The target is a flavin reductase like domain-containing protein, and the binder is a helical minibinder of 93 residues. Every structure here is a model, and every gain, loss or tie is a computed estimate rather than a measurement.

Target sequence: MSQFATGVTVITTIDDQGEPHAMTANSFTSVCLDPPTVLVCVGHSTHTFGFLEKVGRFGVNILGQDQEAVGAYFALRPEAREGGVDYSYSVSGNGLPVLENSMVFMSCEVIGAHVYGDHTVYLGEVKEVRQNEHAVKPLMFFRSRWYHPDGG

Starting binder: HHGDEDGELTISELIEIYEAQVELMRLQYEIKKENPSSSESSNKLAKQFLLAMLELYYYFFEELLEEADDEDAEDILEQMDVIEDFMEEVASN

The two are predicted to dock like this:
């Protein structure tokens, strides 16, 4: 839940079988440039937490404006994901799923994991950046999440 | 109406937050320029990362522009110009 405009990100990793796993998050932030480092917060109740603890690497996919359905789909718990969503992925140089048509993909290796309450803060060192060749405006959550049509 | 009124930021407050983030990126860039890595691939990666983040913040400001009053809109357009100039500087080095 964000009080200001943020990009919508999908965190990708692989499961115990080497299959793609994805979760929508808006806890992404950049940390520093040297080396390029990012931060994500992952709740202990998510499947993503278990896979990150084993795999130690993740992809950050900043979604484009036309990927609202993808963002909404991966925001659901895996058990609640019905009917699928139209998306495609490729594989990065170190085996991470890359969501196609996103604004930006970043391949990250976990270099720090810090437990706080029921979340772990993962520090990821960026090893690869893929920016979309076409000008793609990011998908953003802003103010529409705060609209509550109680009377509607 | 919103159920979380005291959590809502104004456009002006959002401008200040995004401005601070871009200024932090500028500081990090200037430090990197003075202390580059000996690895050419590491320097290239940092450049790619910075350009991607700057582009993201450019669009964050553009989104605010759609809802800004005239005074805030002027500030936003100035920051978008700052980001564009910064991106050009980064790309040329």
């Amino acid at each position: 839940m964000s009080q200001f405009a943020t990009g919508v990100t999908v965190i990708t990793t692989i499961d115990d079988q080497g299959e793609p796993h994805a979760m929508t998050a808006n806890s992404f932030t950049s940390v520093c440039l040297d080396p390029p480092t990012v931060l994500v917060c992952v709740g202990h109740s998510t499947h993503t937490f278990g896979f990150l603890e084993k795999v130690g690497r993740f992809g950050v996919n900043i979604l484009g404006q036309d990927q609202e359905a993808v963002g909404a789909y991966f925001a659901l718990r895996p058990e609640a994901r019905e009917g699928g969503v139209d998306y495609s992925y490729s594989v990065s140089g170190n085996g991470l799923p890359v969501l196609e048509n996103s604004m930006v993909f970043m391949s990250c290796e976990v270099i720090g994991a810090h437990v706080y309450g029921d979340h772990t803060v993962y520090l990821g060192e960026v090893k690869e950046v893929r920016q979309n060749e076409h000008a793609v405006k990011p998908l953003m959550f802003f103010r529409s999440r705060w609209y509550h049509p109680d009377g509607g | 109406h919103h159920g979380d009124e005291d959590g809502e930021l104004t456009i002006s407050e959002l401008i200040e937050i995004y401005e601070a983030q871009v200024e932090l990126m500028r500081l990090q860039y200037e430090i990197k320029k003075e202390n580059p890595s000996s690895s050419e691939s590491s320097n290239k990666l940092a450049k790619q990362f910075l350009l991607a983040m700057l582009e993201l913040y450019y669009y964050f400001f553009e989104e605010l522009l759609e809802e800004a009053d005239d005074e805030d809109a002027e500030d936003i357009l100035e920051q978008m110009d700052v980001i564009e100039d910064f991106m050009e500087e980064v790309a040329s080095n």

The site is a largely hydrophobic stretch of strands, including target V38, I62, M103, V104, M140 and F142. Its bordering loops carry target F4, A5 and L33, along with the charged D34 and R143. The binder lays helix 2 across the strands, while helix 1 and the loop before it reach the edges. Each variant is built on the running best and compared with it, and mutations always refer to the binder.

The first variant pairs S42R with A52V, both in helix 2, and the calculation favors it. S42 had no lasting contact, whereas arginine forms a salt bridge with target D34 and lies against P35. Valine keeps alanine's neighbors, target V104 and Q131, with more nonpolar bulk. Either mutation could be responsible, and both are carried forward.

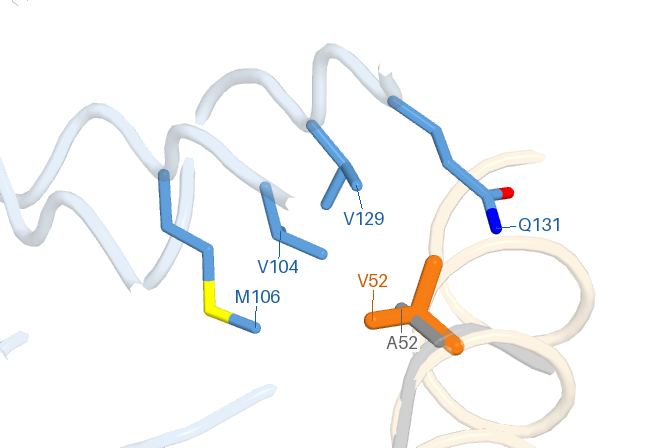
A52V near target V104 and Q131, with the old side chain gray, the new one orange and target residues blue. Throughout, dashed lines are the polar contacts of just the one model drawn; only those that persist from model to model count as bonds in the text.

E66R with E67L, farther along helix 2, has no clear predicted effect. Position 66 goes from grazing the target's tail to having no steady partner. Leucine at 67 trades a salt bridge with target R143 for nonpolar contact with F142, perhaps an even exchange. Neither is kept.

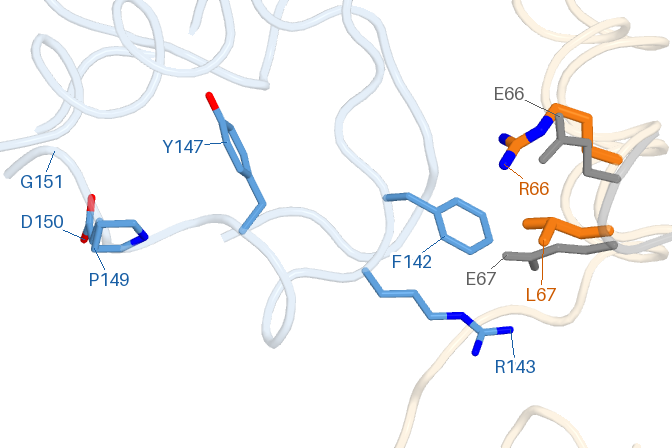
E66R and E67L with target F142, R143 and P149.

E55K reverses a charge in helix 2 and ranks level with the running best. Lysine, like glutamate, rests against target M103 and hydrogen bonds to Q131, so the sign of the charge seems unimportant here. E55 stays.

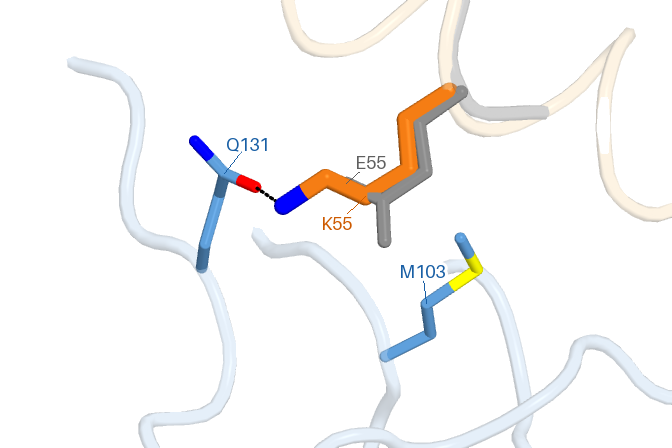
E55K beside target M103 and Q131.

L56Y and F60L, a turn apart in helix 2, are together expected neither to help nor to hurt. Tyrosine keeps target I62 and hydrogen bonds to the backbone of G7, but gives up M103 and P138. The smaller leucine at 60 retains only target M140. Moving the ring between positions may balance out, and the pair is set aside.

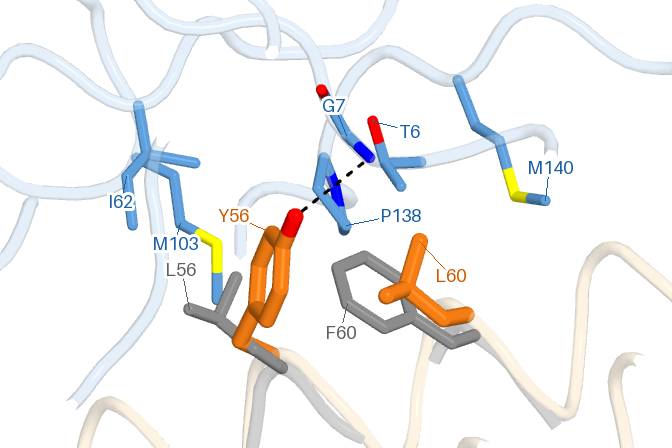
L56Y and F60L with target G7, I62 and M140.

L56E with F60W is predicted to destabilize the complex strongly, and is dropped. Glutamate holds only target I62, tryptophan loses target G7 and P138, and binder E55 and Y59 slip off target M103. Burying a charge among hydrophobic residues is probably costly, and the larger ring may fit poorly, but the effects cannot be separated.

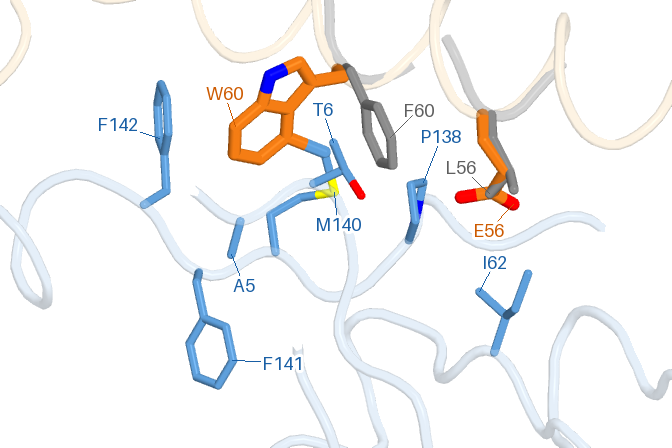
L56E and F60W with target T6, I62 and M140.

For E66K with E67V, the prediction hardly moves. Lysine only brushes target Y147, while valine settles against that ring and forfeits the salt bridge to target R143. This end of helix 2 appears tolerant, and both glutamates remain.

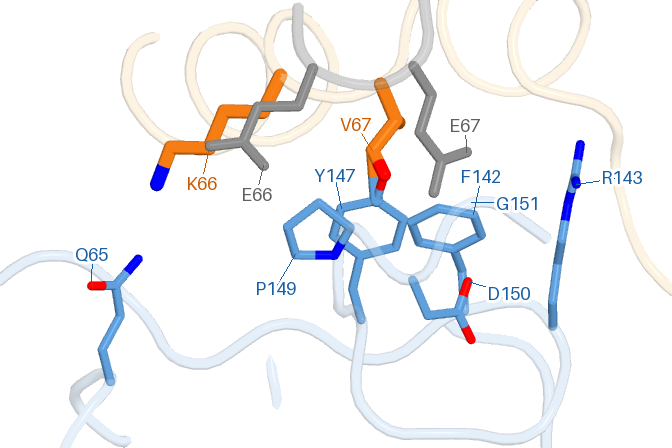
E66K and E67V near target R143 and Y147.

I17E in helix 1 and Y59M in helix 2 leave the ranking about where it was. Neither residue at 17 has a steady partner. Methionine preserves contact with target M103 and P138 but not K137, so a flexible nonpolar chain may cover much of what the ring did. The variant is not adopted.

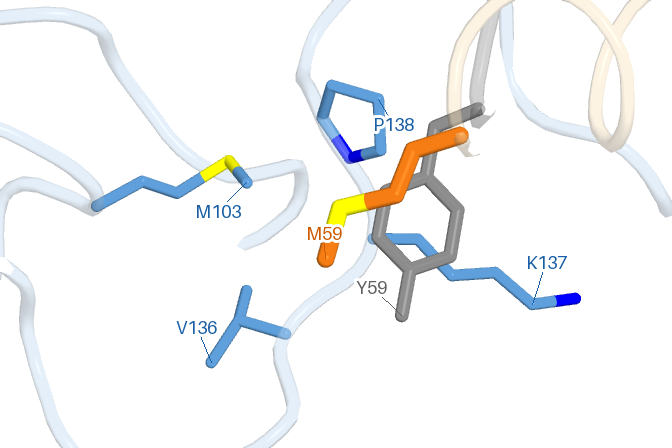
Y59M with target M103, K137 and P138.

Q28E in helix 1, combined with E55T, comes out neutral. Glutamate shifts a backbone hydrogen bond from target V31 to L33 and adds contact with C32. Threonine still touches target M103 but lacks the bond to Q131. A gain may offset a loss, or both may be minor. The running best stands.

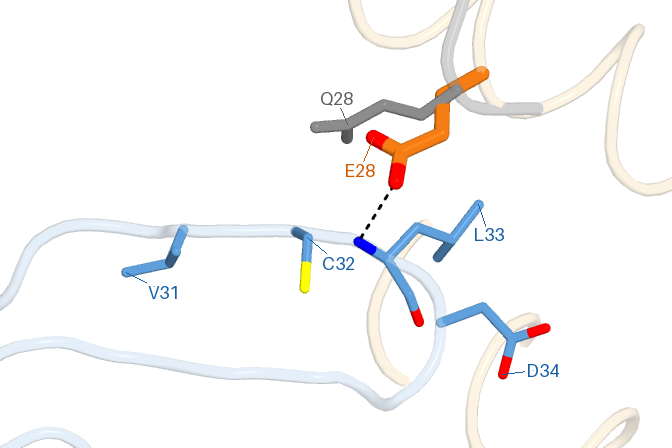
Q28E beside target V31, C32 and L33.

Q28E returns with E63V in helix 2, and the predicted effect is positive. E28 makes the same contacts as in the previous variant. At 63, glutamate touched only target M140, while valine nestles among A5, M140, F142 and Y147. Replacing a charge in this nonpolar patch is a plausible explanation, though E63V is never tested alone. Both mutations join the running best.

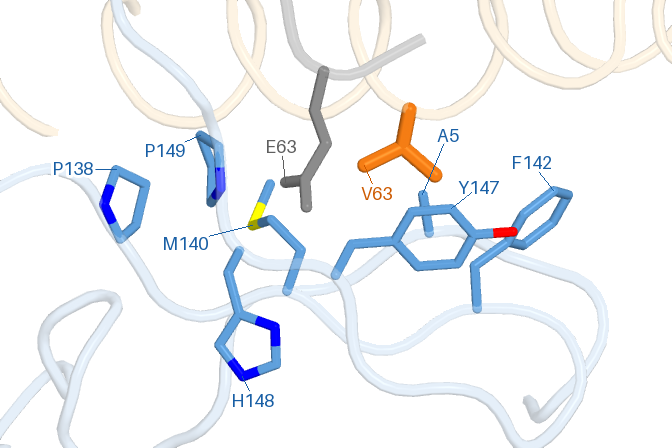
E63V among target A5, M140, F142 and Y147.

E8K in the opening loop and L64F in helix 2 make little difference to the calculation. Lysine loses the salt bridge to target R143 and only skims Q3. Phenylalanine keeps target F142 and reaches A5, but binder V63 loses A5, so the contact may merely change hands. Neither is retained.

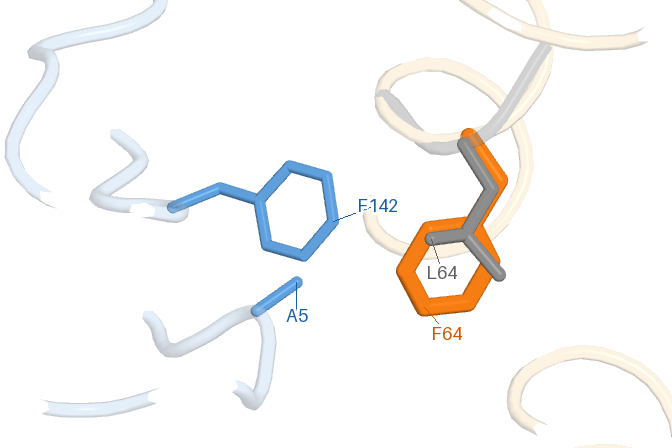
L64F with target A5 and F142.

F60S, alone in helix 2, ranks higher. The ring lay against target A5, T6 and M140. Serine keeps only A5, but hydrogen bonds to its backbone. A small polar group apparently suits this stretch of target backbone better than a bulky ring, despite covering less surface. S60 is carried forward.

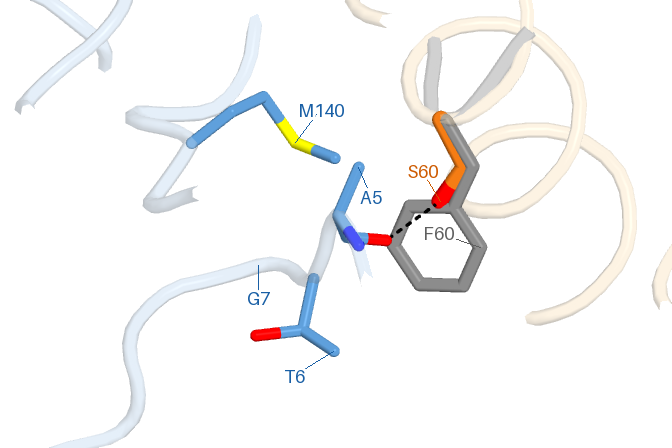
F60S with target A5, T6 and M140.

L45F with V52A, both in helix 2, is heavily disfavored by the calculation. Phenylalanine meets the same target residues as leucine, P36 and V126 through V129, while alanine loses V104 and touches Q131 instead. Far away, the binder's opening loop loses bonds to target Q3 and R143. The local contacts do not fully explain so large a drop, and the pair is discarded.

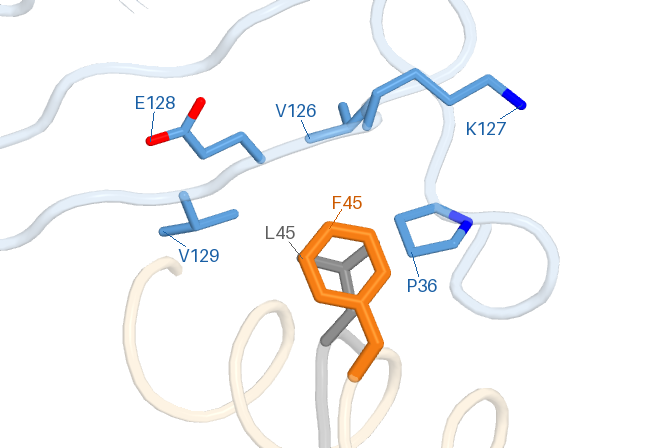
L45F against target P36 and V126 through V129.

S38K, in the loop before helix 2, and E55T produce no appreciable predicted change. Position 38 has no stable contact with either side chain. Threonine again keeps target M103 without bonding to Q131, suggesting that this hydrogen bond is dispensable. The running best is unchanged.

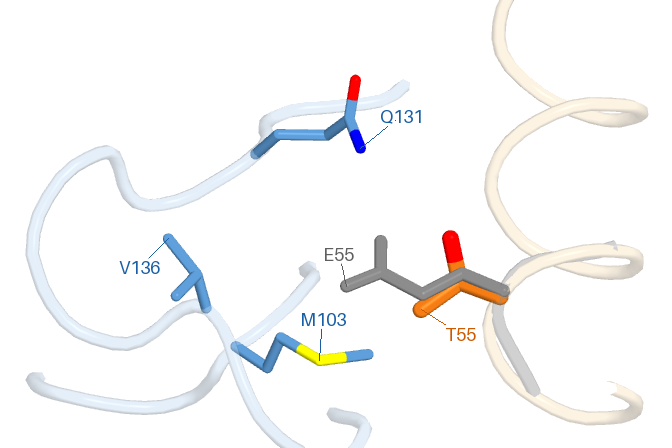
E55T near target M103 and Q131.

Y29W in helix 1 is a tie in the calculation. Both rings only graze target L33, so the extra aromatic surface seems to find little to cover. Y29 stays.

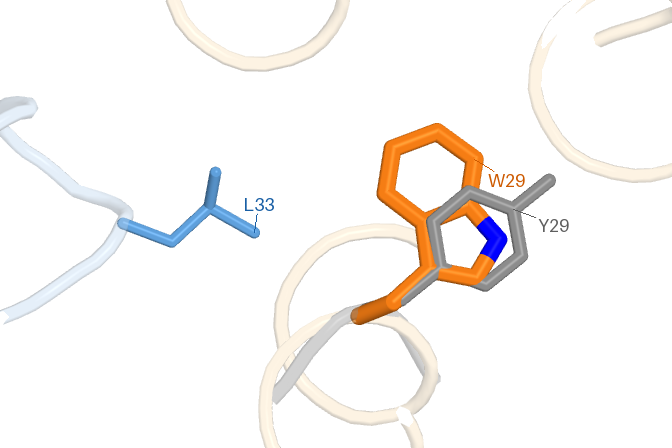
Y29W near target L33.

With L27K, also in helix 1, the ranking holds steady. Neither side chain engages the target consistently, which probably explains why a charge is tolerated. It is not taken up.

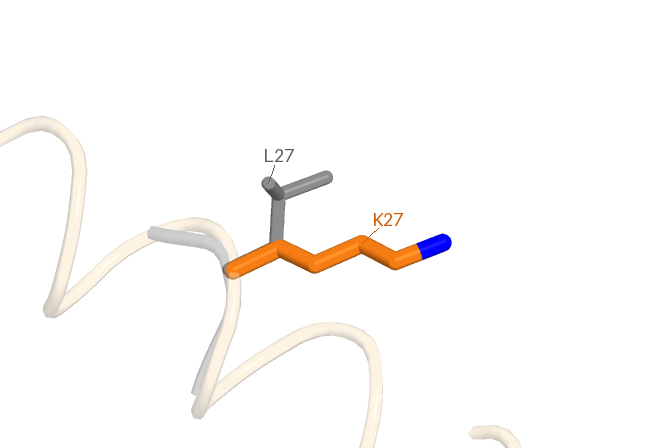
L27K, with no target residue close enough to draw.

L9R in the opening loop, together with L45F, is expected to hurt. Arginine keeps target F4 and the backbone bond to R143, but loses the one to Q3. Phenylalanine now touches only target K127 and E128, and binder R42 switches its salt bridge from target D34 to E125. Both variants containing F45 rank lower, hinting that the ring sits badly here, although each includes another mutation. Both leucines remain.

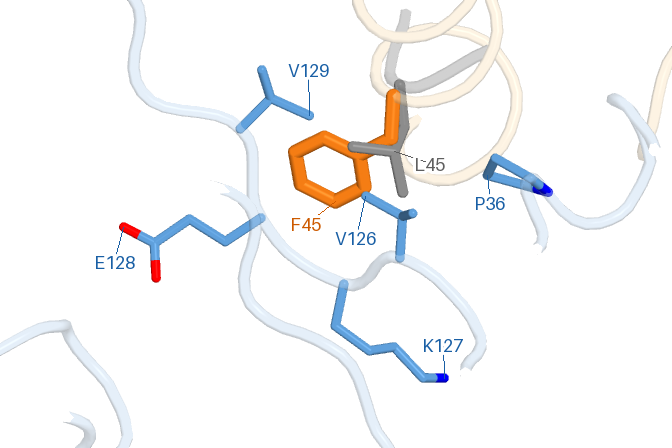
L45F with target P36, K127 and E128.

A46I in helix 2 and D81Q in helix 3 are predicted to be neutral together. Isoleucine extends alanine's contact with target L33 to D34 and P36, but binder K32 loses its hold on L33, possibly cancelling the gain. Position 81 has no steady target contact before or after. Neither is kept.

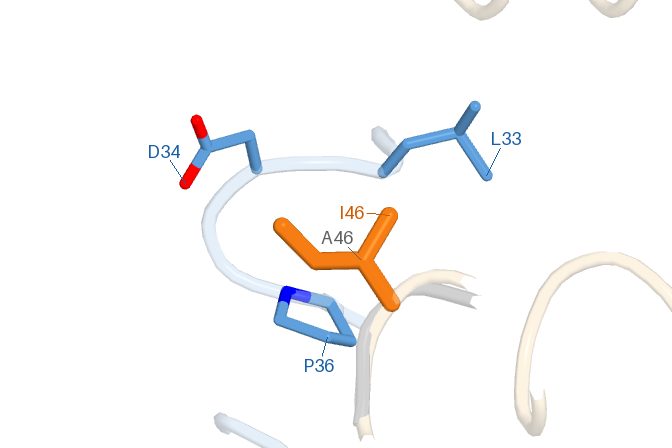
A46I with target L33, D34 and P36.

E8N with S38K, both in loops, ranks alongside the running best and does not replace it. Asparagine exchanges the salt bridge to target R143 for a hydrogen bond to Q3, while binder G7 loses its backbone bond to Q3. K38 again finds no partner. The polar contacts seem to rearrange without net benefit.

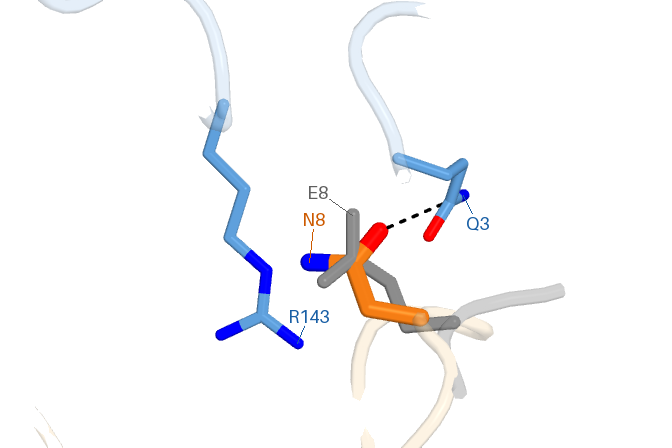
E8N with target Q3 and R143.

The overall best design carries Q28E, S42R, A52V, F60S and E63V. It ranks far higher than the start, and its interface is predicted with confidence.

Final binder: HHGDEDGELTISELIEIYEAQVELMRLEYEIKKENPSSSESRNKLAKQFLLVMLELYYYSFEVLLEEADDEDAEDILEQMDVIEDFMEEVASN

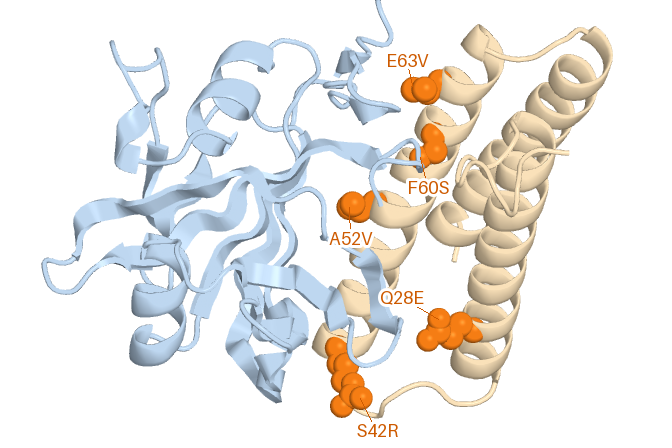
The final complex, with the target pale blue, the binder pale orange and side chains that differ from the start as orange spheres.

For this target, the predictions favor a nonpolar face on binder helix 2 with modestly sized side chains: L45 beside target P36 and V126, V52 on target V104, L56 against target I62 and P138, and V63 between target M140 and F142. Binder F49 and M53 also lie in this core, and binder L14 and Y18 meet target F4, but none of these was varied.

The clearest single lesson is at binder position 60, where the calculation prefers a small serine, bonded to the backbone of target A5, over phenylalanine. At the rim, the favored design places binder R42 against target D34 and binder E28 at the backbone of target L33, though both arrived in paired mutations. Binder positions 27, 29, 38, 55, 66 and 67 appear to tolerate the substitutions tried.

The predictions argue against a charge at binder 56 combined with tryptophan at 60, and against phenylalanine at 45 combined with either alanine at 52 or arginine at 9. Overall, they favor side chains matched to the local space and polarity over added bulk.